Researcher: How does a nanobody cover greasy, aromatic side chains when acidic ones share the same site? That is the problem on this chitin-binding type-4 domain-containing protein from Agaricomycetes.

Target: MFTKCFLITALAAIGASAHGVVTTPTPRGTGSTHKAACGAAVAKKLTDDLTGPIENSLAVVDSSTTDACNLLQCRGFTYADNKAKVQTYSVGDVVDFEIDLVAHHTGYANVSVIDLASNTAIERLFTWPVYADSTLGPSKWPKNDTEFSVTIPDVSSECATAGACAIQWFWYATENSQTYESCVDFVIG

Starting nanobody: QVQLVESGGGVVQAGGSLRLSCAASGSIFEIIAMAWYRQAPGNVRRLVAAIVTNDGTTNYEDSVRGRFTISRDNAENTVSLQMNSLKPEDTAIYYCNVYPLLSSGGLGYESWGQGTQVTVSS

Here is the predicted structure of the unmutated complex.
């Protein structure tokens, strides 16, 4: 039972923030490539609060922020910094996800296999037309907002090389116009 | 697909002003942020200014702060960059960039237009 989520929701309403991150499987994090591409201020903002929206980093961009900083893919976190976290899956594997959903602001969400070179979804694995519904109290929060499983589809031709694909959890909190992303690197093996 | 068209570049003497404009179009549900970058010869594109849609926060790289102003017209999905007190070091190709949500859901590509040349003569 997340007894403190109710208090965080009240504070987030004043601050206009919704917060969330994938905790399982192990998601991408920052590193030297991220810092070089995005600049120190952006990298620090995105690392100091892994649950925060990508819009917060836009307030601290500067001339160290280069065109290699792709905030719309995995918060700008890179495969190069996360090679040790690549999961090896087989087609048909059932993968359990856990989300730390710190504040509830109504929006929509999905989980997709992303082609990292083109930044496009090649398979939609899970969809929430309504996600983090702020009109519900904690006793009524759907369990599958924070605990769910996906089945690895046959993406063996697209995802046979580490660094080609990731699984991205995407949430747009329509209520406060904020964007959340976490990525899990994987390869079909 | 998001399409970006930059305009307003030109040749101007030091101390002068230019106003750049960028229009975004395509299957866009909402734009999260808009930005201007510039590319000097032999360099990567680097951020000049950004505006965040949800709270209107603006940010500027240090050398343009106080001289450049980024603004957005929500009704037309356009972003402008007013450039005053121009210096020769501002000479670059200027590109706009947007962070779009697509009408089909999810985030769009980070897109670049062709850019607009700004040349500041001494």

Modeller: Every structure and outcome here is computed, with no measured affinity behind it. Numbering is sequential along each chain, not an antibody scheme. Initially, the binder's framework lies along the target's V61 to D67 loop, CDR1 and CDR2 meet the helical stretch around target L58, and CDR3 reaches target L72, F170 and Y172.

Researcher: Does the binder's T58I mutant lose or gain affinity relative to the start?

Modeller: Neither, by prediction. This CDR2 position makes no lasting target contact as threonine or isoleucine, which probably explains the indifference. The starting design remains the reference, meaning the best so far, on which each mutant is built.

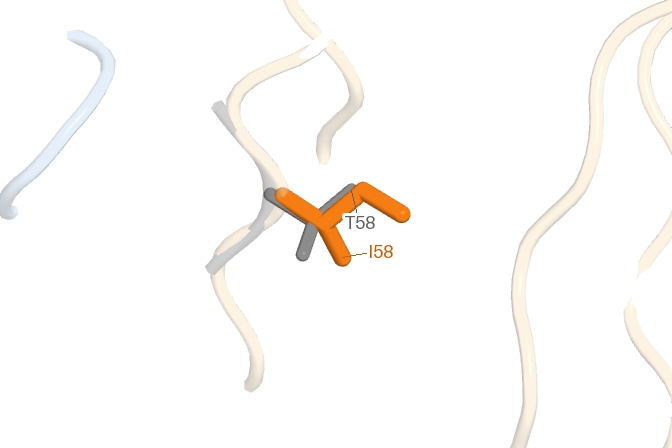
T58I has no target residue near enough to draw; close-ups show old side chains in gray, new ones in orange and target residues in blue. These views use one predicted model apiece and draw its polar contacts as dashes; only those that persist from model to model count as bonds in the text.

Researcher: Compared with the reference, does E110Q improve binding?

Modeller: Yes, predicted binding improves greatly. In CDR3, glutamate only grazes target N70, while glutamine brushes target D67, C69 and N70. Removing a negative charge near D67 plausibly relieves repulsion. Binder R45 gains a backbone hydrogen bond to D67 and binder P100 settles against target L72, though binder E30 loses its bond to target Y172. E110Q joins the reference.

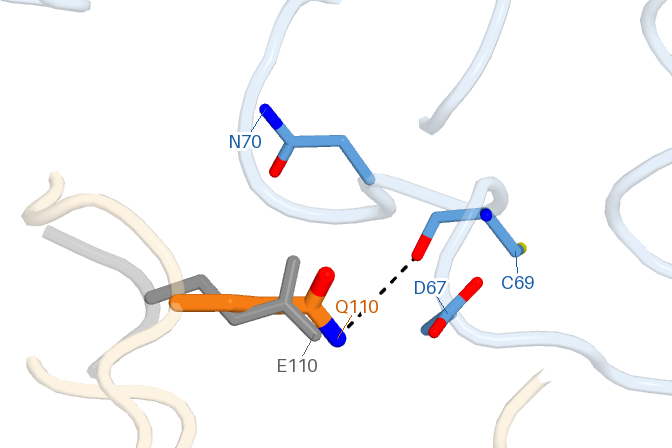
E110Q with target D67, C69 and N70.

Researcher: Would dropping the I32Y and L107Y double mutant mean missing a better binder?

Modeller: No, expected binding declines sharply. In the reference, CDR1's I32 rests against target E55 and L58, and CDR3's L107 against target L72, F170 and E181. The mutant cannot be placed reliably. Tyrosine may be too bulky, but neither mutation can be singled out.

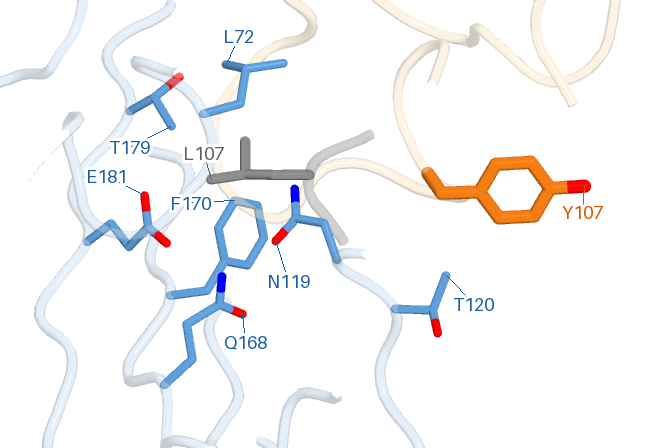
L107Y, laid onto the earlier design's pose, with target L72, F170 and E181.

Researcher: Should I32Q with Y109F count as a gain of binding?

Modeller: No, it is a large predicted loss. Glutamine puts a polar amide where binder I32 meets target L58, and phenylalanine removes the hydroxyl from a CDR3 residue skimming target L72, S118 and N119. With no dependable pose, the cause stays open.

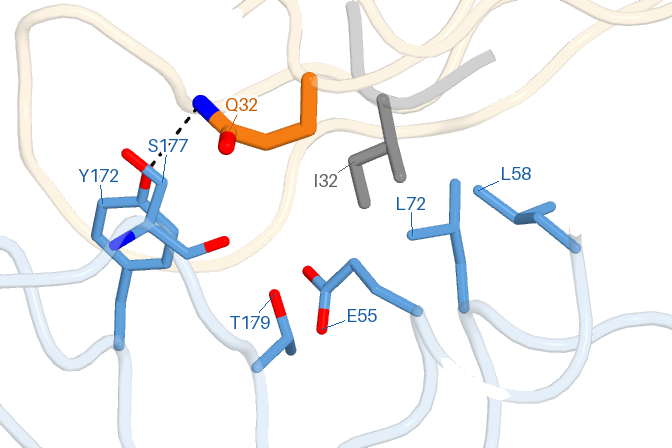
I32Q with target E55, L58, L72 and Y172.

Researcher: Does E30R with V52I reduce affinity?

Modeller: No, modelled affinity increases, and both mutations enter the reference. In CDR1, R30 lies against target Y172, which glutamate hardly reaches. In CDR2, I52 keeps valine's contacts with target E55, L58 and A59 while adding a carbon. Either could improve the fit, so the credit cannot be assigned.

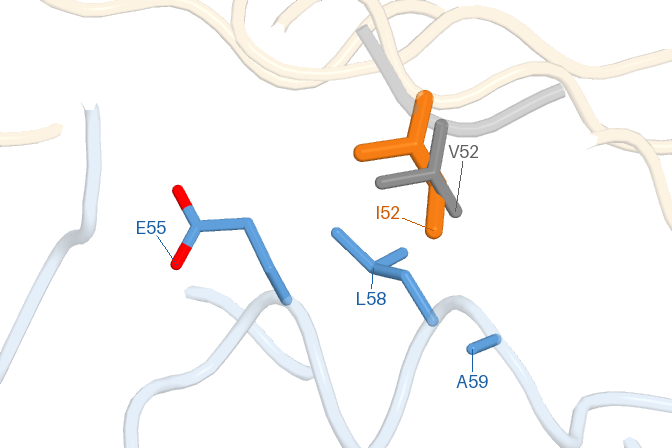
V52I with target E55, L58 and A59.

Researcher: Briefly: N54R with Y99H, and binding?

Modeller: The pair is predicted to impair it severely. CDR2's N54 sits against target S177 and hydrogen-bonds to its backbone, whereas arginine bonds to target N56. CDR3's Y99 spans target L58, L71 and L72, but the smaller, more polar histidine keeps only L72. Binder R45 also loses a backbone bond to target D67. Either mutation could be responsible.

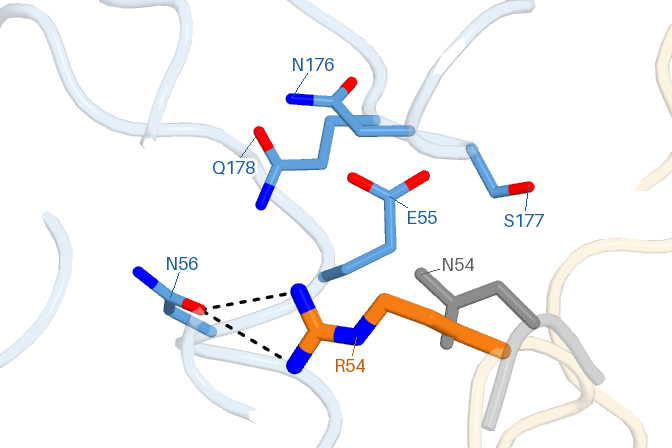
N54R with target N56, N176 and S177.

Researcher: Does L107I lose or gain affinity against the reference?

Modeller: It loses predicted affinity. Leucine touches target L72, F170 and E181, while isoleucine touches target I114 and F170, and binder R45 gives up a backbone bond to target D67. The two are similarly greasy, so where the side chain branches seems to matter.

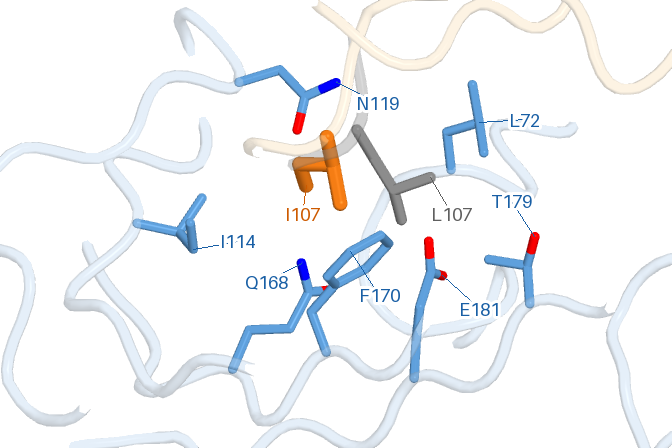
L107I with target L72, I114, F170 and E181.

Researcher: Has the G106S mutant improved binding?

Modeller: No, computed binding is on a par. This CDR3 glycine grazes target F170, whereas serine hydrogen-bonds to target R124. The new bond may only repay the cost of shedding water. The reference keeps glycine.

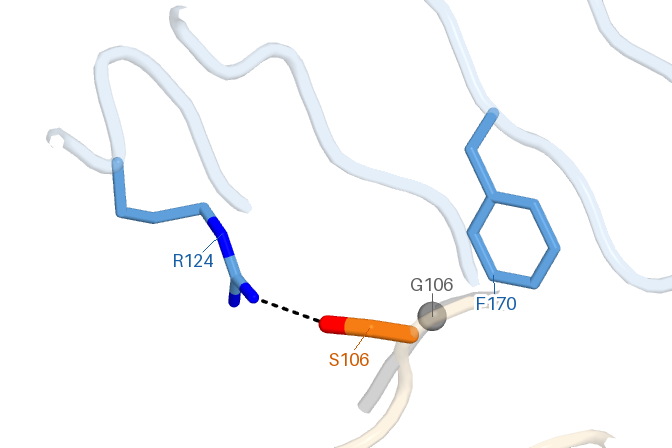
G106S with target R124 and F170.

Researcher: Would dropping P100A mean missing a better binder?

Modeller: Yes, it is predicted to bind better and becomes the reference. Proline and alanine both just brush target L72, so the benefit is probably indirect, through a CDR3 freed from proline's ring. Binder Y99 gains a hydrogen bond to the backbone of target L71, and binder I32 and Y37 pick up target L72 and T66, respectively. Binder L107 and Y109 surrender some packing.

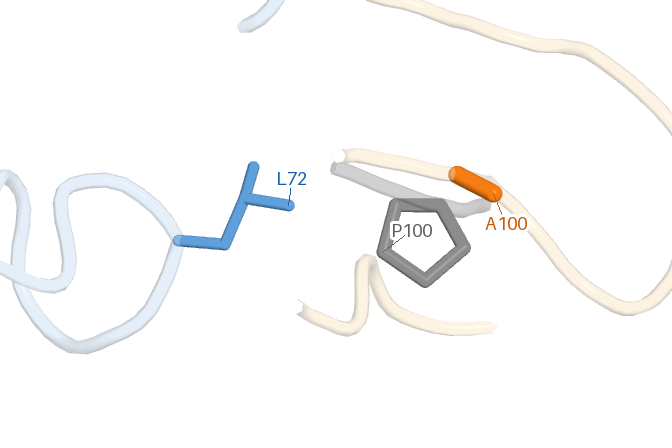
P100A with target L72.

Researcher: Is Y99G a gain-of-binding mutation?

Modeller: No, it loses binding in the prediction. The tyrosine now covers target I54, L58, L71 and L72 and bonds to L71's backbone, while glycine scarcely reaches L72. Uncovering that hydrophobic patch is the likely cost, despite a new hydrogen bond from binder R30 to target Y172.

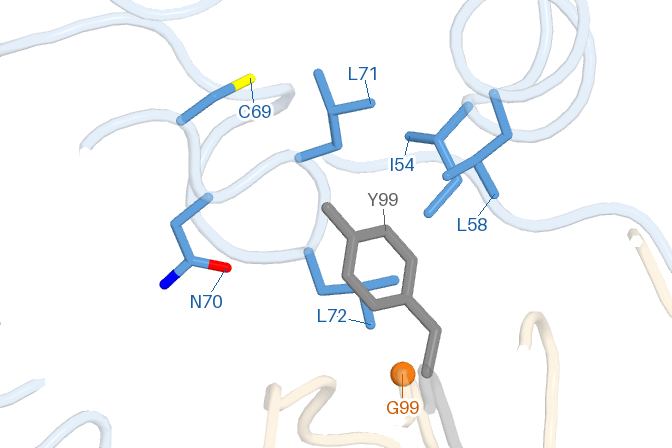
Y99G with target I54, L58, L71 and L72.

Researcher: Does G106W with G108L reduce affinity?

Modeller: Yes, expected affinity falls steeply. Binder G106 makes a backbone hydrogen bond to target Y108; tryptophan instead leans on target N110 and R124. At binder position 108, leucine turns light contacts into packing against target L72 and a backbone bond to target N119. However, binder R45, Y99 and G105 each lose a hydrogen bond, suggesting that the combined bulk displaces CDR3.

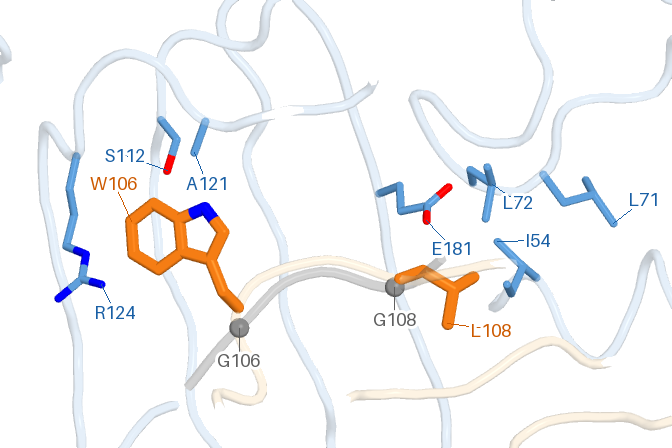
G106W and G108L with target L71, L72, R124 and E181.

Researcher: Briefly: F29M with G108W, and binding?

Modeller: Together they greatly impair predicted binding. CDR1's F29 has no stable target contact, and methionine merely grazes target Y108. Tryptophan presses on target L72, which glycine only skims. Meanwhile, binder Y37 leaves target T66, and binder R45 and Y99 each lose a hydrogen bond. The added packing seems a poor trade.

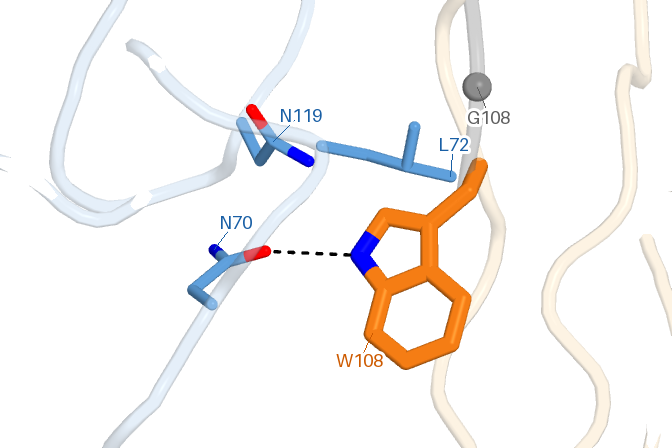
G108W with target N70, L72 and N119.

Researcher: Does F29R with L101M lose or gain affinity?

Modeller: It loses a great deal of modelled affinity. Arginine reaches target Y108, and methionine in CDR3 keeps leucine's contacts with target F170 and Y172. Again binder Y37 loses target T66 and binder R45 a bond to target D67, while binder Y99 switches its bond from target L71 to C69. Those wider shifts may explain the loss, but neither mutation is isolated.

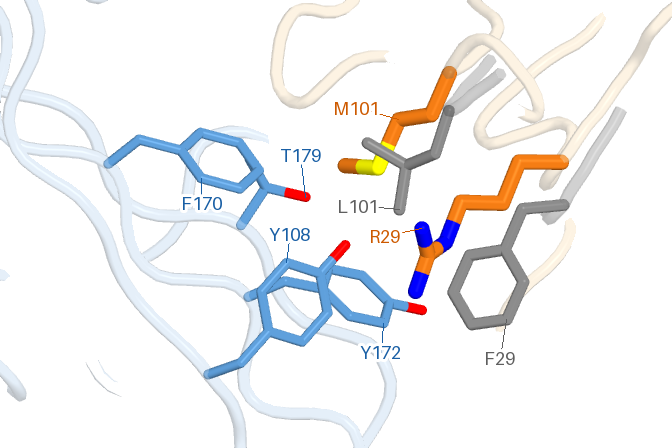
L101M and F29R with target Y108, F170 and Y172.

Researcher: Does F29M alone improve on the reference?

Modeller: No, predicted binding declines. Methionine gains a faint touch on target Y108, but binder G105 and G106 lose backbone bonds to target N110 and Y108, and binder L107 leaves target F170. Phenylalanine may therefore support the binder's loops without steadily touching the target. The larger loss when G108W accompanies F29M suggests that tryptophan adds its own cost.

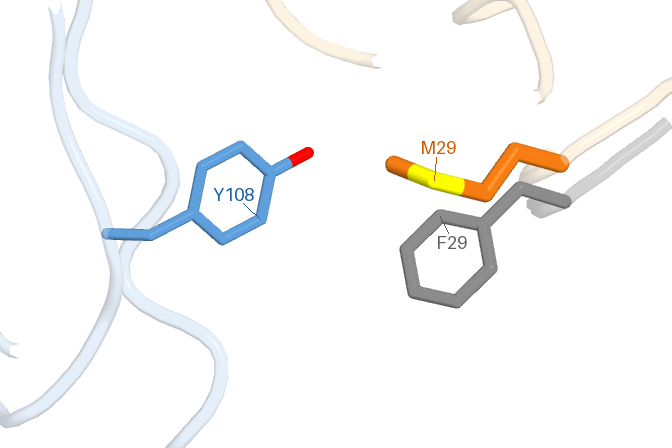
F29M with target Y108.

Researcher: Would dropping G105T mean missing a better binder?

Modeller: No, computed binding declines sharply. Both residues make backbone hydrogen bonds to target N110 and R124, so the local contacts don't explain it. Binder R45 loses a backbone bond to target D67; perhaps threonine restricts CDR3 and changes how the nanobody sits.

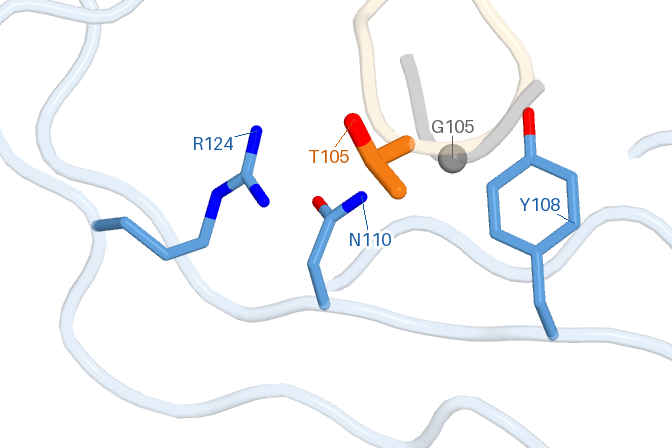
G105T with target Y108, N110 and R124.

Researcher: Which design comes out best overall?

Modeller: The one carrying E30R, V52I, P100A and E110Q. It is predicted to bind far better than the start, with a confidently modelled interface.

Its sequence: QVQLVESGGGVVQAGGSLRLSCAASGSIFRIIAMAWYRQAPGNVRRLVAAIITNDGTTNYEDSVRGRFTISRDNAENTVSLQMNSLKPEDTAIYYCNVYALLSSGGLGYQSWGQGTQVTVSS

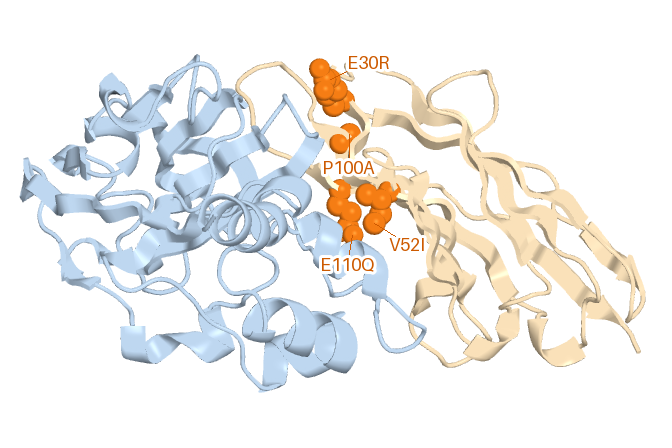
The final complex, with the target pale blue, the binder pale orange and side chains that differ from the start as orange spheres.

Researcher: What does this target want from a binder?

Modeller: Along the target's acidic loop, the predictions favor framework R45 forming a salt bridge with target D67, and backbone pairing through binder R45 and L47. Nearby they prefer neutral Q110 to glutamate; in the final binder it hydrogen-bonds to the backbone of target C69.

For the hydrophobic surface, they favor a large aromatic, binder Y99, over target I54, L58, L71 and L72. Aliphatic binder I32 and I52 flank the helical stretch, and leucines 101 and 107 meet target F170. Binder N54 and N59 supply small amides that bond to the target's backbone.

Within the binder's loops, they favor F29, alanine over proline at 100, glycine at 105 and 108, and a small residue at 106. They disfavor shrinking Y99, swapping L107 for isoleucine, and adding bulk that buys new contacts at the expense of existing hydrogen bonds.